# Replacements in a nanobody designed against CcmA

Our target was the cell shape determination protein CcmA from unclassified Desulfobacteraceae.

The target sequence, possibly a single domain: MSKKKESKNLSIIDSDLKIEGKLESKGRLVIKGTVRGSIIGETIIIAEGGNVCSDAQVASITIGGSFEGDITASNELIILSTGKCSGKASCKDLVVENGGVLNADVTW

The starting nanobody, numbered sequentially like the target: QVQLQESGGGLVQAGGSLRLSCAASGSLSNVLRDGWYRQAPGKQRELVAAIMSNGMIMYANSVKGRFTISRDNAANTVYLQMNSLKPEDTAVYYCNVLVRVERYEFDSYWGQGTQVTVSS

Co-folded model of the target and the binder:
């Protein structure tokens, strides 16, 4: 029997959504759409096709889409093969998959 | 199930060298990062060196110029060459492999650690 990982809180900003403002999330937040402004969260995933321009304060962020702005990650910043990240970043762990693009000043 | 086994630790005098090895048992796919961490008594675990899947290498400032991380893909082994060792490098050293298991899901594998002790 395979183990299944579940999150009690899952939020999805689907591809048709465009949000401007302040997002606060506990748990897992998946962004397939467009977000501008600020983000305070725990686990943030920018899916392929997602487009985020913000100041983000998170525990972990995985970038499969596009991010521009400032990231403060208390744990990890992961940039996948489809991901693009520009601006400034602070994190404890940095991961860049082959194909991922990191054009940011990173401190760790 | 993948298991990581560190080797090469031990007691060495200041100024000496050690080479740590981390061999993976089993098949690893979608590796994002190979890394070495260390933890001294009473301190938080810290990153020492990492190789990303895109080839980028990171070192902690305290070890730059003295330590070299490398990977032998054919042997499925990651190395940490530690030169010019200082007493401050005394710690348990852990290897870590981060893999992608789903589009946005990750697993992390840790070795059991190998003790490095640098005497003055």
């Amino acid at each position: 029997m395979s183990k299944k990982k579940e999150s009690k809180n899952l939020s999805i900003i689907d591809s048709d959504l465009k949000i401007e403002g302040k997002l606060e999330s506990k748990g897992r937040l998946v962004i397939k759409g467009t977000v501008r402004g600020s983000i305070i969260g725990e686990t943030i995933i920018i899916a392929e096709g997602g487009n985020v321009c913000s100041d983000a304060q998170v525990a972990s962020i995985t970038i499969g889409g596009s991010f521009e702005g400032d990231i403060t990650a208390s744990n990890e910043l992961i940039i996948l093969s489809t991901g693009k990240c520009s601006g400034k970043a602070s994190c404890k762990d940095l991961v860049v998959e082959n194909g991922g693009v990191l054009n940011a000043d990173v401190t760790w | 199930q993948v298991q990581l086994q560190e080797s090469g630790g031990g007691l060495v005098q200041a100024g000496g060298s050690l080479r740590l090895s981390c061999a993976a048992s089993g098949s690893l796919s979608n590796v994002l990062r190979d890394g070495w961490y260390r933890q001294a008594p009473g301190k938080q675990r810290e990153l020492v060196a990492a190789i990303m899947s895109n080839g980028m290498i990171m070192y902690a400032n305290s070890v730059k110029g003295r330590f070299t991380i490398s990977r032998d893909n054919a042997a499925n082994t990651v190395y940490l060459q530690m030169n010019s060792l200082k007493p401050e490098d005394t710690a348990v050293y852990y290897c870590n492999v981060l893999v992608r298991v789903e589009r946005y899901e990750f697993d992390s594998y840790w070795g059991q650690g190998t003790q490095v002790t640098v005497s003055s």

Every structure and binding outcome here was predicted by computation, and none was measured.

## Trial 1: L32D

We began with L32D in the binder's CDR1, where leucine rested against target V95 and E97. The variant was predicted to be strongly affinity-lowering relative to the starting design, our incumbent. No reliable bound arrangement emerged. Aspartate probably put a negative charge against a nonpolar valine and beside an acidic glutamate, both unwelcoming neighbors.

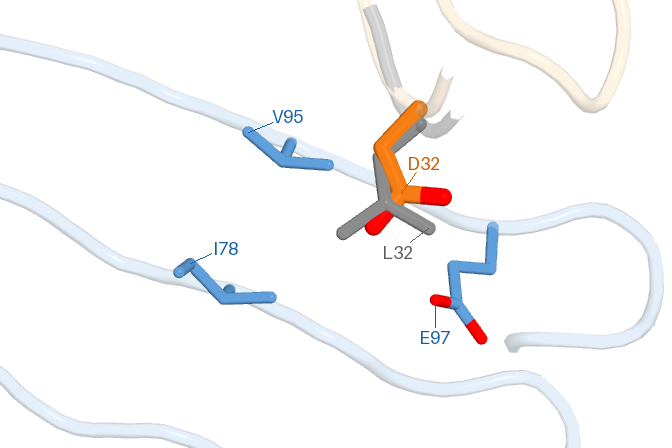
L32D near target I78, V95 and E97, with the old side chain in gray, the new one in orange and target residues in blue. Throughout, dashed lines are the polar contacts of just the one model drawn; only those that persist from model to model count as bonds in the text.

## Trial 2: M52N

In CDR2, M52N replaced a methionine that lay against target L94 and V95. The model expected binding to hold, and the incumbent stayed. Asparagine touched V95 and V96 and hydrogen-bonded to the V96 backbone. That bond to the target's strand plausibly made up for the lost packing on L94.

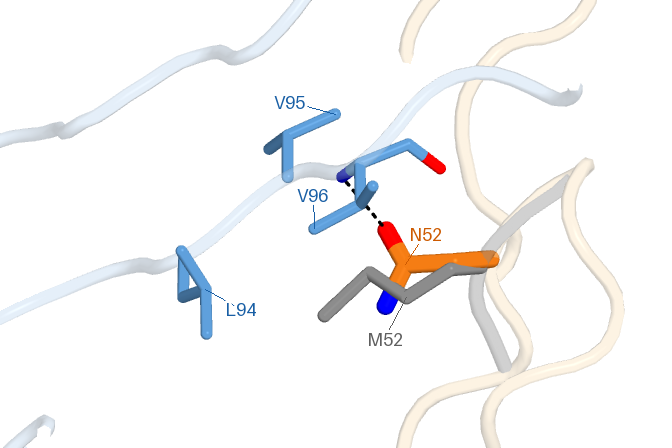
M52N with target L94, V95 and V96.

## Trial 3: L32V

Next we evaluated L32V, shortening the leucine that touched target V95 and E97. This binder was predicted to bind more weakly than the incumbent. Valine kept those partners, while binder M52 gained contact with target V96 and binder F106 lost target T62. Perhaps the smaller side chain filled its space less well and let the interface shift.

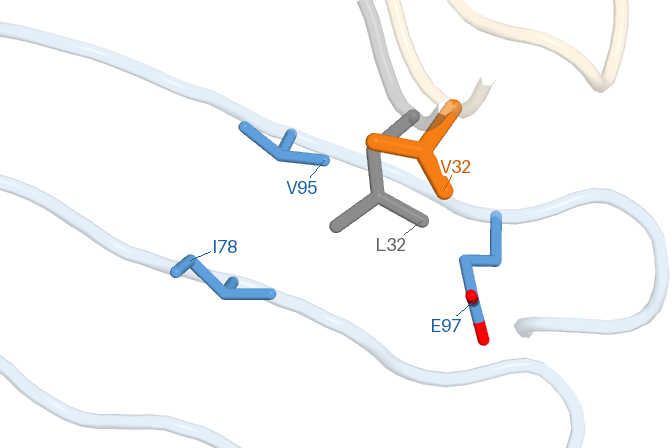
L32V beside target I78, V95 and E97.

## Trial 4: Y104H

Y104H took us to CDR3, where tyrosine nestled against target I45, A47 and L80 and hydrogen-bonded to the backbone of E48. It seemed from the prediction that the variant would bind far less strongly than the incumbent. The model could not place it with confidence. Histidine, shorter and more polar, probably could neither cover that hydrophobic patch nor reach the backbone beyond it.

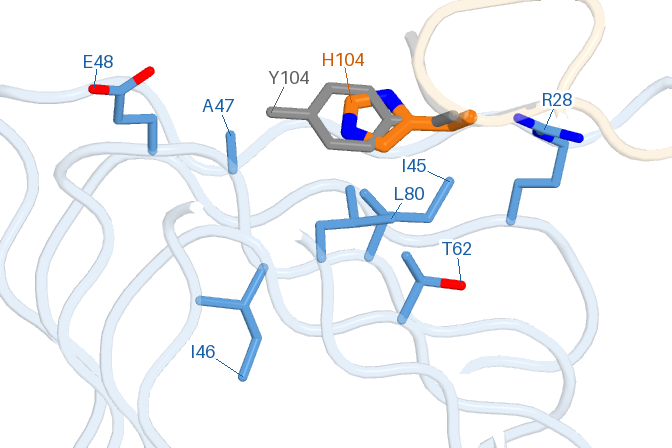
Y104H among target residues including I45, A47, E48 and L80.

## Trial 5: M52V

With M52V, valine replaced the methionine touching target L94 and V95. Set against the incumbent, this variant was a weaker predicted binder. Valine contacted V95 and V96, and binder N54 lost its contact with target N98. Like asparagine, valine gave up L94, but its side chain had no hydrogen bond to offer in return, which may explain the difference.

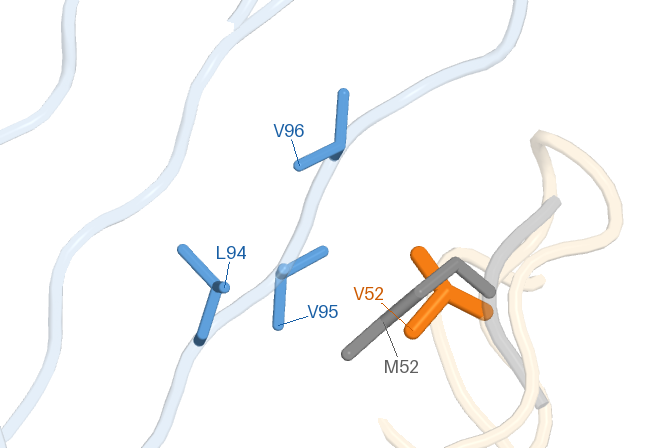
M52V next to target L94, V95 and V96.

## Trial 6: S53V

One position along, S53V replaced a serine that hydrogen-bonded to the backbone of target N98. The prediction classed it as sharply affinity-lowering, and it gave no dependable model of the complex. Valine lacks a hydroxyl and adds a branch, so it may have both removed the bond and crowded the target's loop.

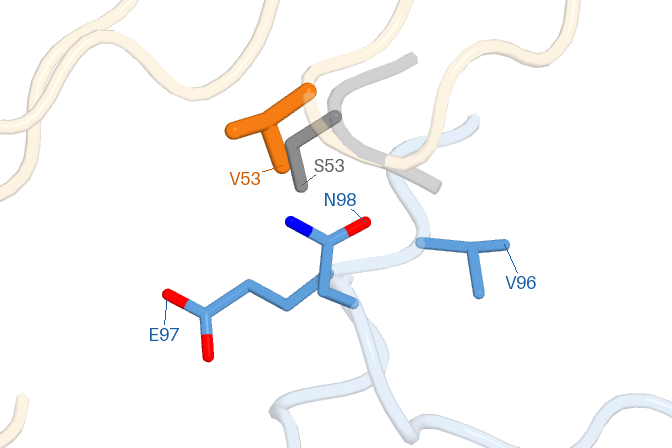
S53V with target V96, E97 and N98.

## Trial 7: M58F

M58F changed the CDR2 methionine that leaned on target L94 and W108. Here the model expected binding to fall steeply, and it found no convincing docked position. An aromatic ring might sound a natural partner for tryptophan, but methionine can bend to fit, and the broad, rigid phenylalanine perhaps could not.

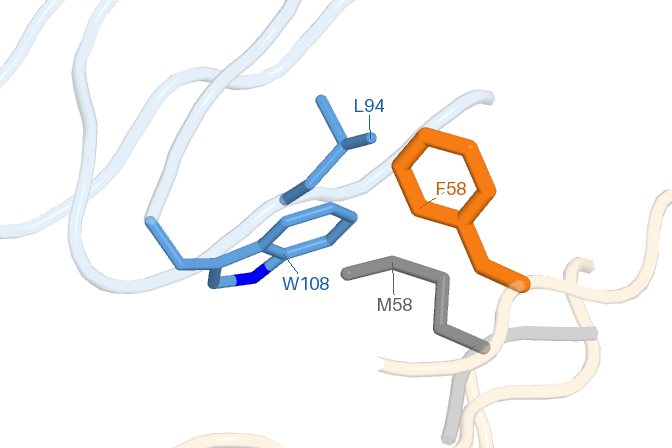
M58F alongside target L94 and W108.

## Trial 8: N54Q

We then evaluated N54Q, lengthening a CDR2 asparagine that touched target V96 and N98. Its computed binding was weaker than the incumbent's. Glutamine kept the same partners, but binder M56 lost contact with target L94. The amide chemistry was unchanged, so the extra length may have nudged CDR2 out of place.

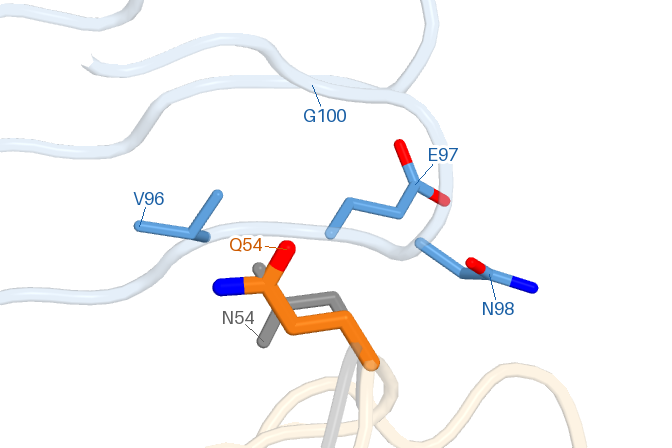
N54Q near target V96, E97 and N98.

## Trial 9: L98Y

In CDR3, L98Y replaced a leucine that contacted only target V95. The variant appeared, in the model, to bind more strongly than the incumbent, and it took over that role. Tyrosine kept V95, reached target I78 and hydrogen-bonded to target E76. A long ring with a polar tip seemed to suit this surface, where hydrophobic and acidic residues sat together.

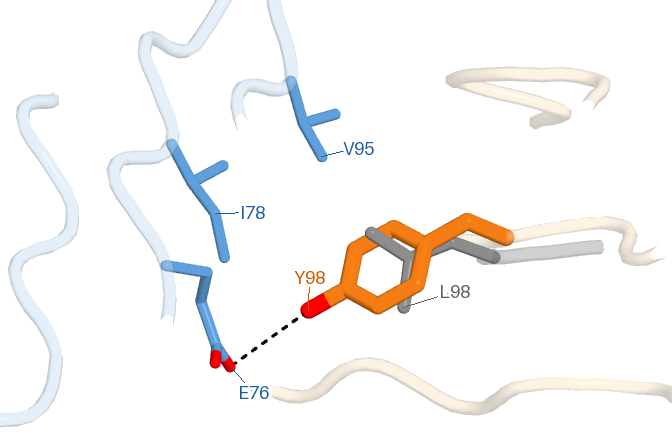
L98Y with target E76, I78 and V95.

## Trial 10: Y104F

On the L98Y background, Y104F removed a hydroxyl. The tyrosine had touched target I45, A47 and L80, bonded to the E48 backbone, and used its own backbone to bond to target R28. Compared with the incumbent, the variant was predicted to be a weaker binder. Phenylalanine kept everything except the E48 bond. Together with the histidine result, this suggested that both the large ring and its hydroxyl mattered.

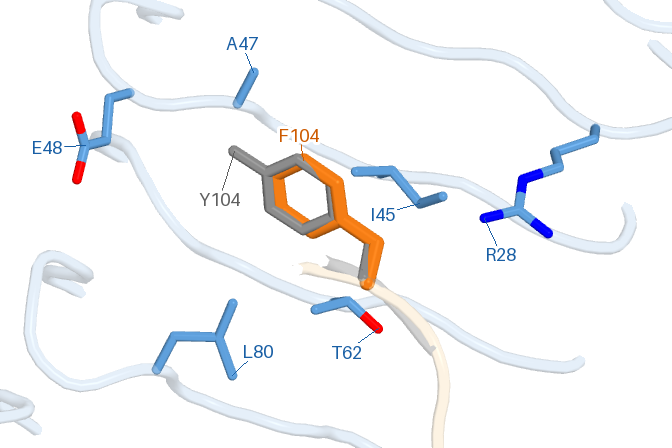
Y104F among target residues including R28, I45, A47, E48 and L80.

## Trial 11: L32Y

L32Y put an aromatic ring in place of the leucine against target V95 and E97. This replacement was computed to be heavily affinity-lowering, with no trustworthy binding geometry. Tyrosine was probably too bulky. Since valine had also fallen short, the site seemed to have a narrow size preference.

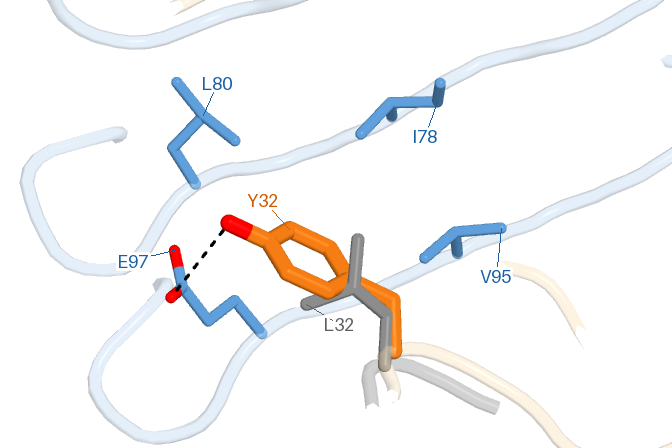
L32Y beside target I78, L80, V95 and E97.

## Trial 12: M52N

M52N came up again, now alongside L98Y, with the methionine still touching target L94 and V95. The model expected binding to rise, so the incumbent now carried both replacements. Asparagine touched V95 and V96 and hydrogen-bonded to the backbone at L94 as well as V96. Meanwhile, binder N54 lost target N98, and binder Y98 lost its bond to target E76.

Fuller bonding along the strand may have outweighed those losses. Notice that the same replacement had been neutral earlier, so its predicted value depended on the background.

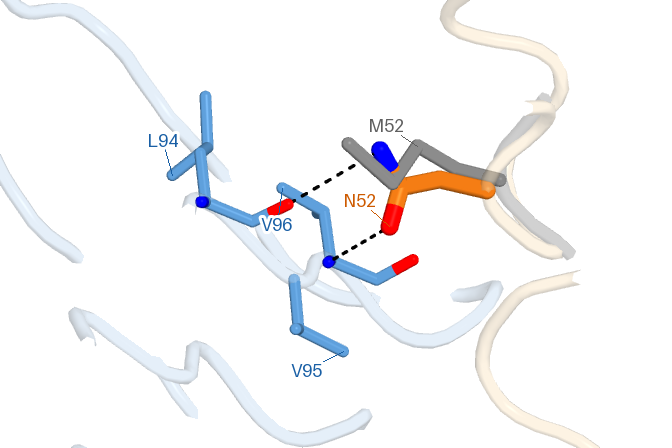
M52N in the L98Y background, with target L94, V95 and V96.

## Trial 13: R103E

We evaluated a charge reversal, R103E, at a CDR3 arginine that formed a salt bridge with target E48. This binder was predicted to bind about as strongly as the incumbent and was not kept. The bridge disappeared, and glutamate merely grazed target L80. The ion pair probably contributed little, as is common when water competes for the charges.

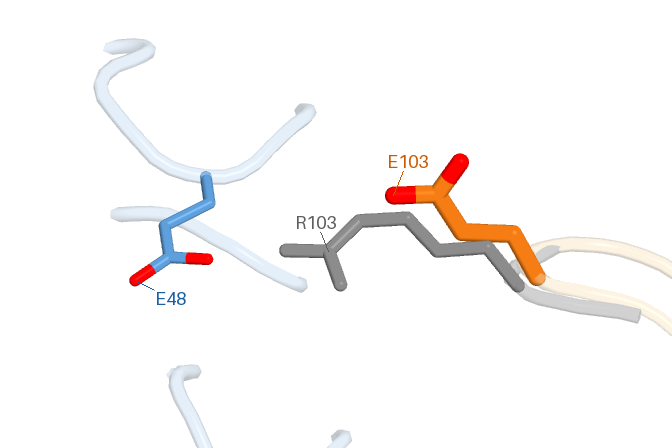
R103E and target E48.

## Trial 14: F106I

F106I replaced the CDR3 phenylalanine lying against target T62, I78 and L80. By the prediction, the variant seemed to bind far more strongly than the incumbent, and F106I was carried forward with M52N and L98Y.

Isoleucine kept I78 and L80 but let go of T62. Binder Y98 left target I78, settled against E76 and hydrogen-bonded to D93, while binder R33 added packing on that same aspartate. The backbone bond from binder Y104 to target R28 was lost. A smaller hydrophobic side chain may have let the binder seat better around D93, although the contacts alone did not explain so large a predicted gain.

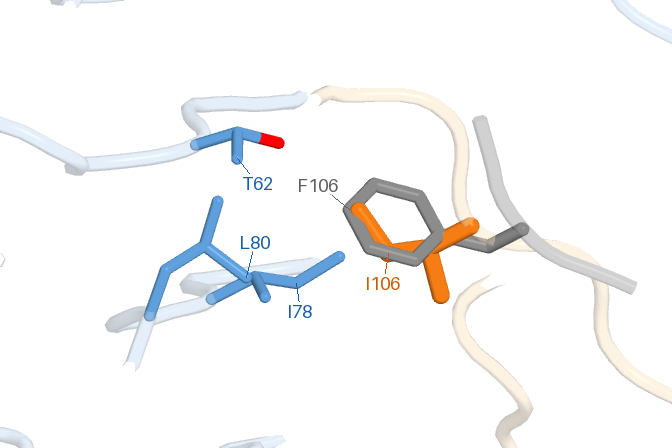
F106I with target T62, I78 and L80.

## Trial 15: L32I

L32I exchanged the leucine on target V95 and E97 for its isomer. Set against the incumbent, it was an equivalent binder in the model, and leucine stayed. Isoleucine kept the same partners, though binder S53 lost a hydrogen bond it had by then formed with the target's V96 backbone. Matching leucine's size and nonpolar character apparently sufficed, and aspartate, valine and tyrosine had each departed from that description.

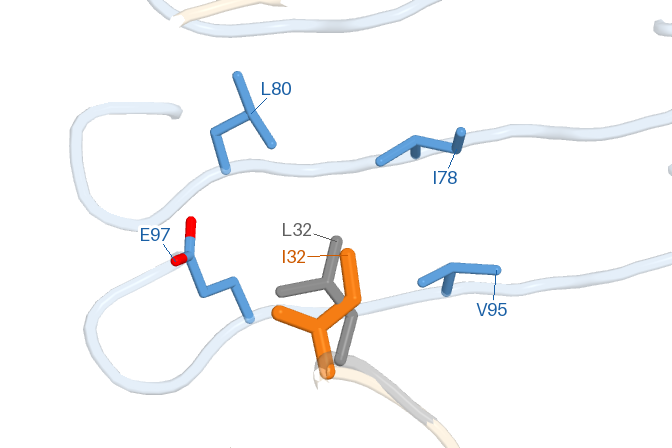
L32I near target I78, L80, V95 and E97.

## Trial 16: Y109L

Y109L altered a CDR3 tyrosine that had no persistent contact with the target. It was predicted to be affinity-preserving and was not adopted. Leucine only brushed target S2, so the position probably lay too far toward the margin to matter much.

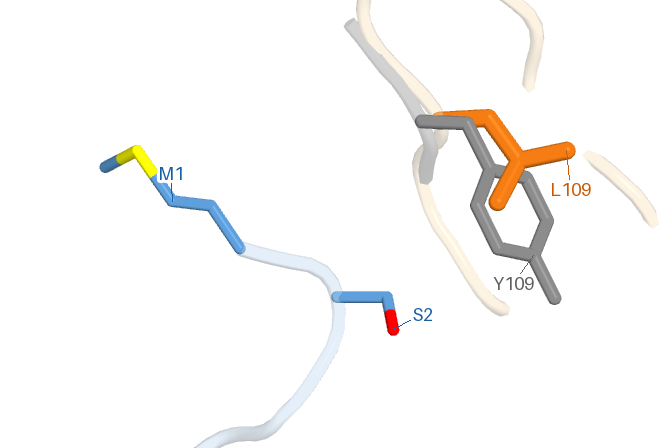
Y109L with target M1 and S2.

## Trial 17: R100K

R100K replaced the CDR3 arginine that formed a salt bridge with target E97. The model expected binding to hold, and the incumbent remained. Lysine made the same bridge, suggesting that either long, positive side chain could serve. Because both carried the charge, the trial did not tell us how much the bridge itself was worth.

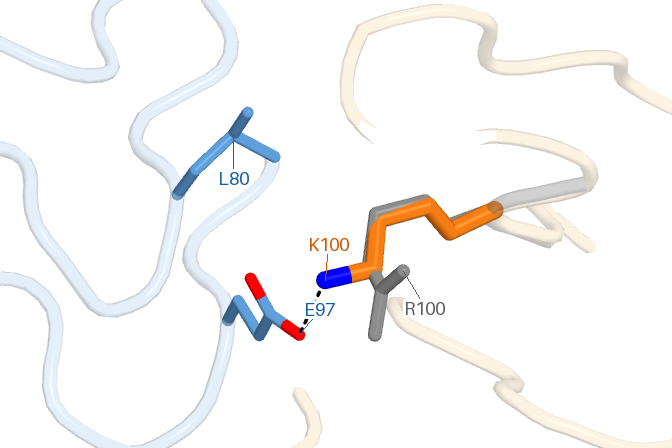
R100K beside target L80 and E97.

## The resulting design

The best design combined M52N, L98Y and F106I. It was predicted to bind far more strongly than the starting nanobody, with a confidently modelled interface.

Its sequence was: QVQLQESGGGLVQAGGSLRLSCAASGSLSNVLRDGWYRQAPGKQRELVAAINSNGMIMYANSVKGRFTISRDNAANTVYLQMNSLKPEDTAVYYCNVYVRVERYEIDSYWGQGTQVTVSS

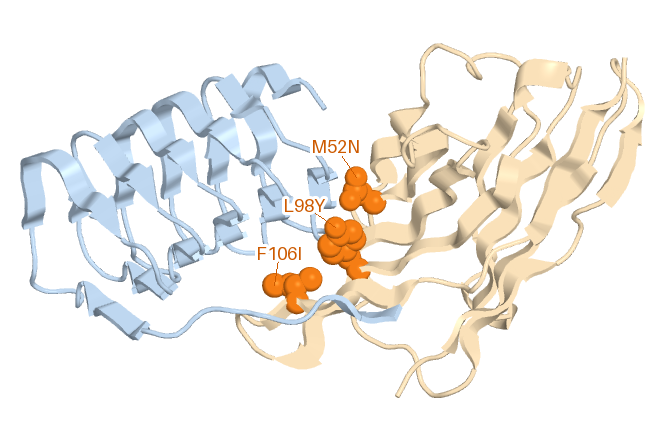
The whole final complex, with the target in pale blue, the binder in pale orange and side chains that differ from the start as orange spheres.

## What the predictions favored

So what did this target want? Much of the modelled interface followed its stretch from D93 to N98, and there the predictions favored small polar side chains in CDR2 that could bond to the backbone. Binder N52 did so at target V96, and binder S53 at V96 and N98. Valine suited neither position, and at binder position 54 asparagine was preferred to the longer glutamine.

The hydrophobic contacts called for a close fit. The predictions favored leucine or isoleucine at binder position 32 against target V95, methionine over phenylalanine at 58 against target L94 and W108, and isoleucine over phenylalanine at 106 against target I78 and L80.

Tyrosine was favored where a ring could pack and a hydroxyl could bond. Binder Y104 covered target I45, A47 and L80 and reached the E48 backbone. Binder Y98 lay on target V95 and E76 and bonded to D93, which also engaged binder R33 and Y37, though those were never varied. Arginine or lysine served at binder position 100 opposite target E97, while 103 and 109 tolerated the replacements tried.

Above all, the predictions argued against a negative charge or a bulky ring at binder position 32, valine at 53, phenylalanine at 58 and histidine at 104.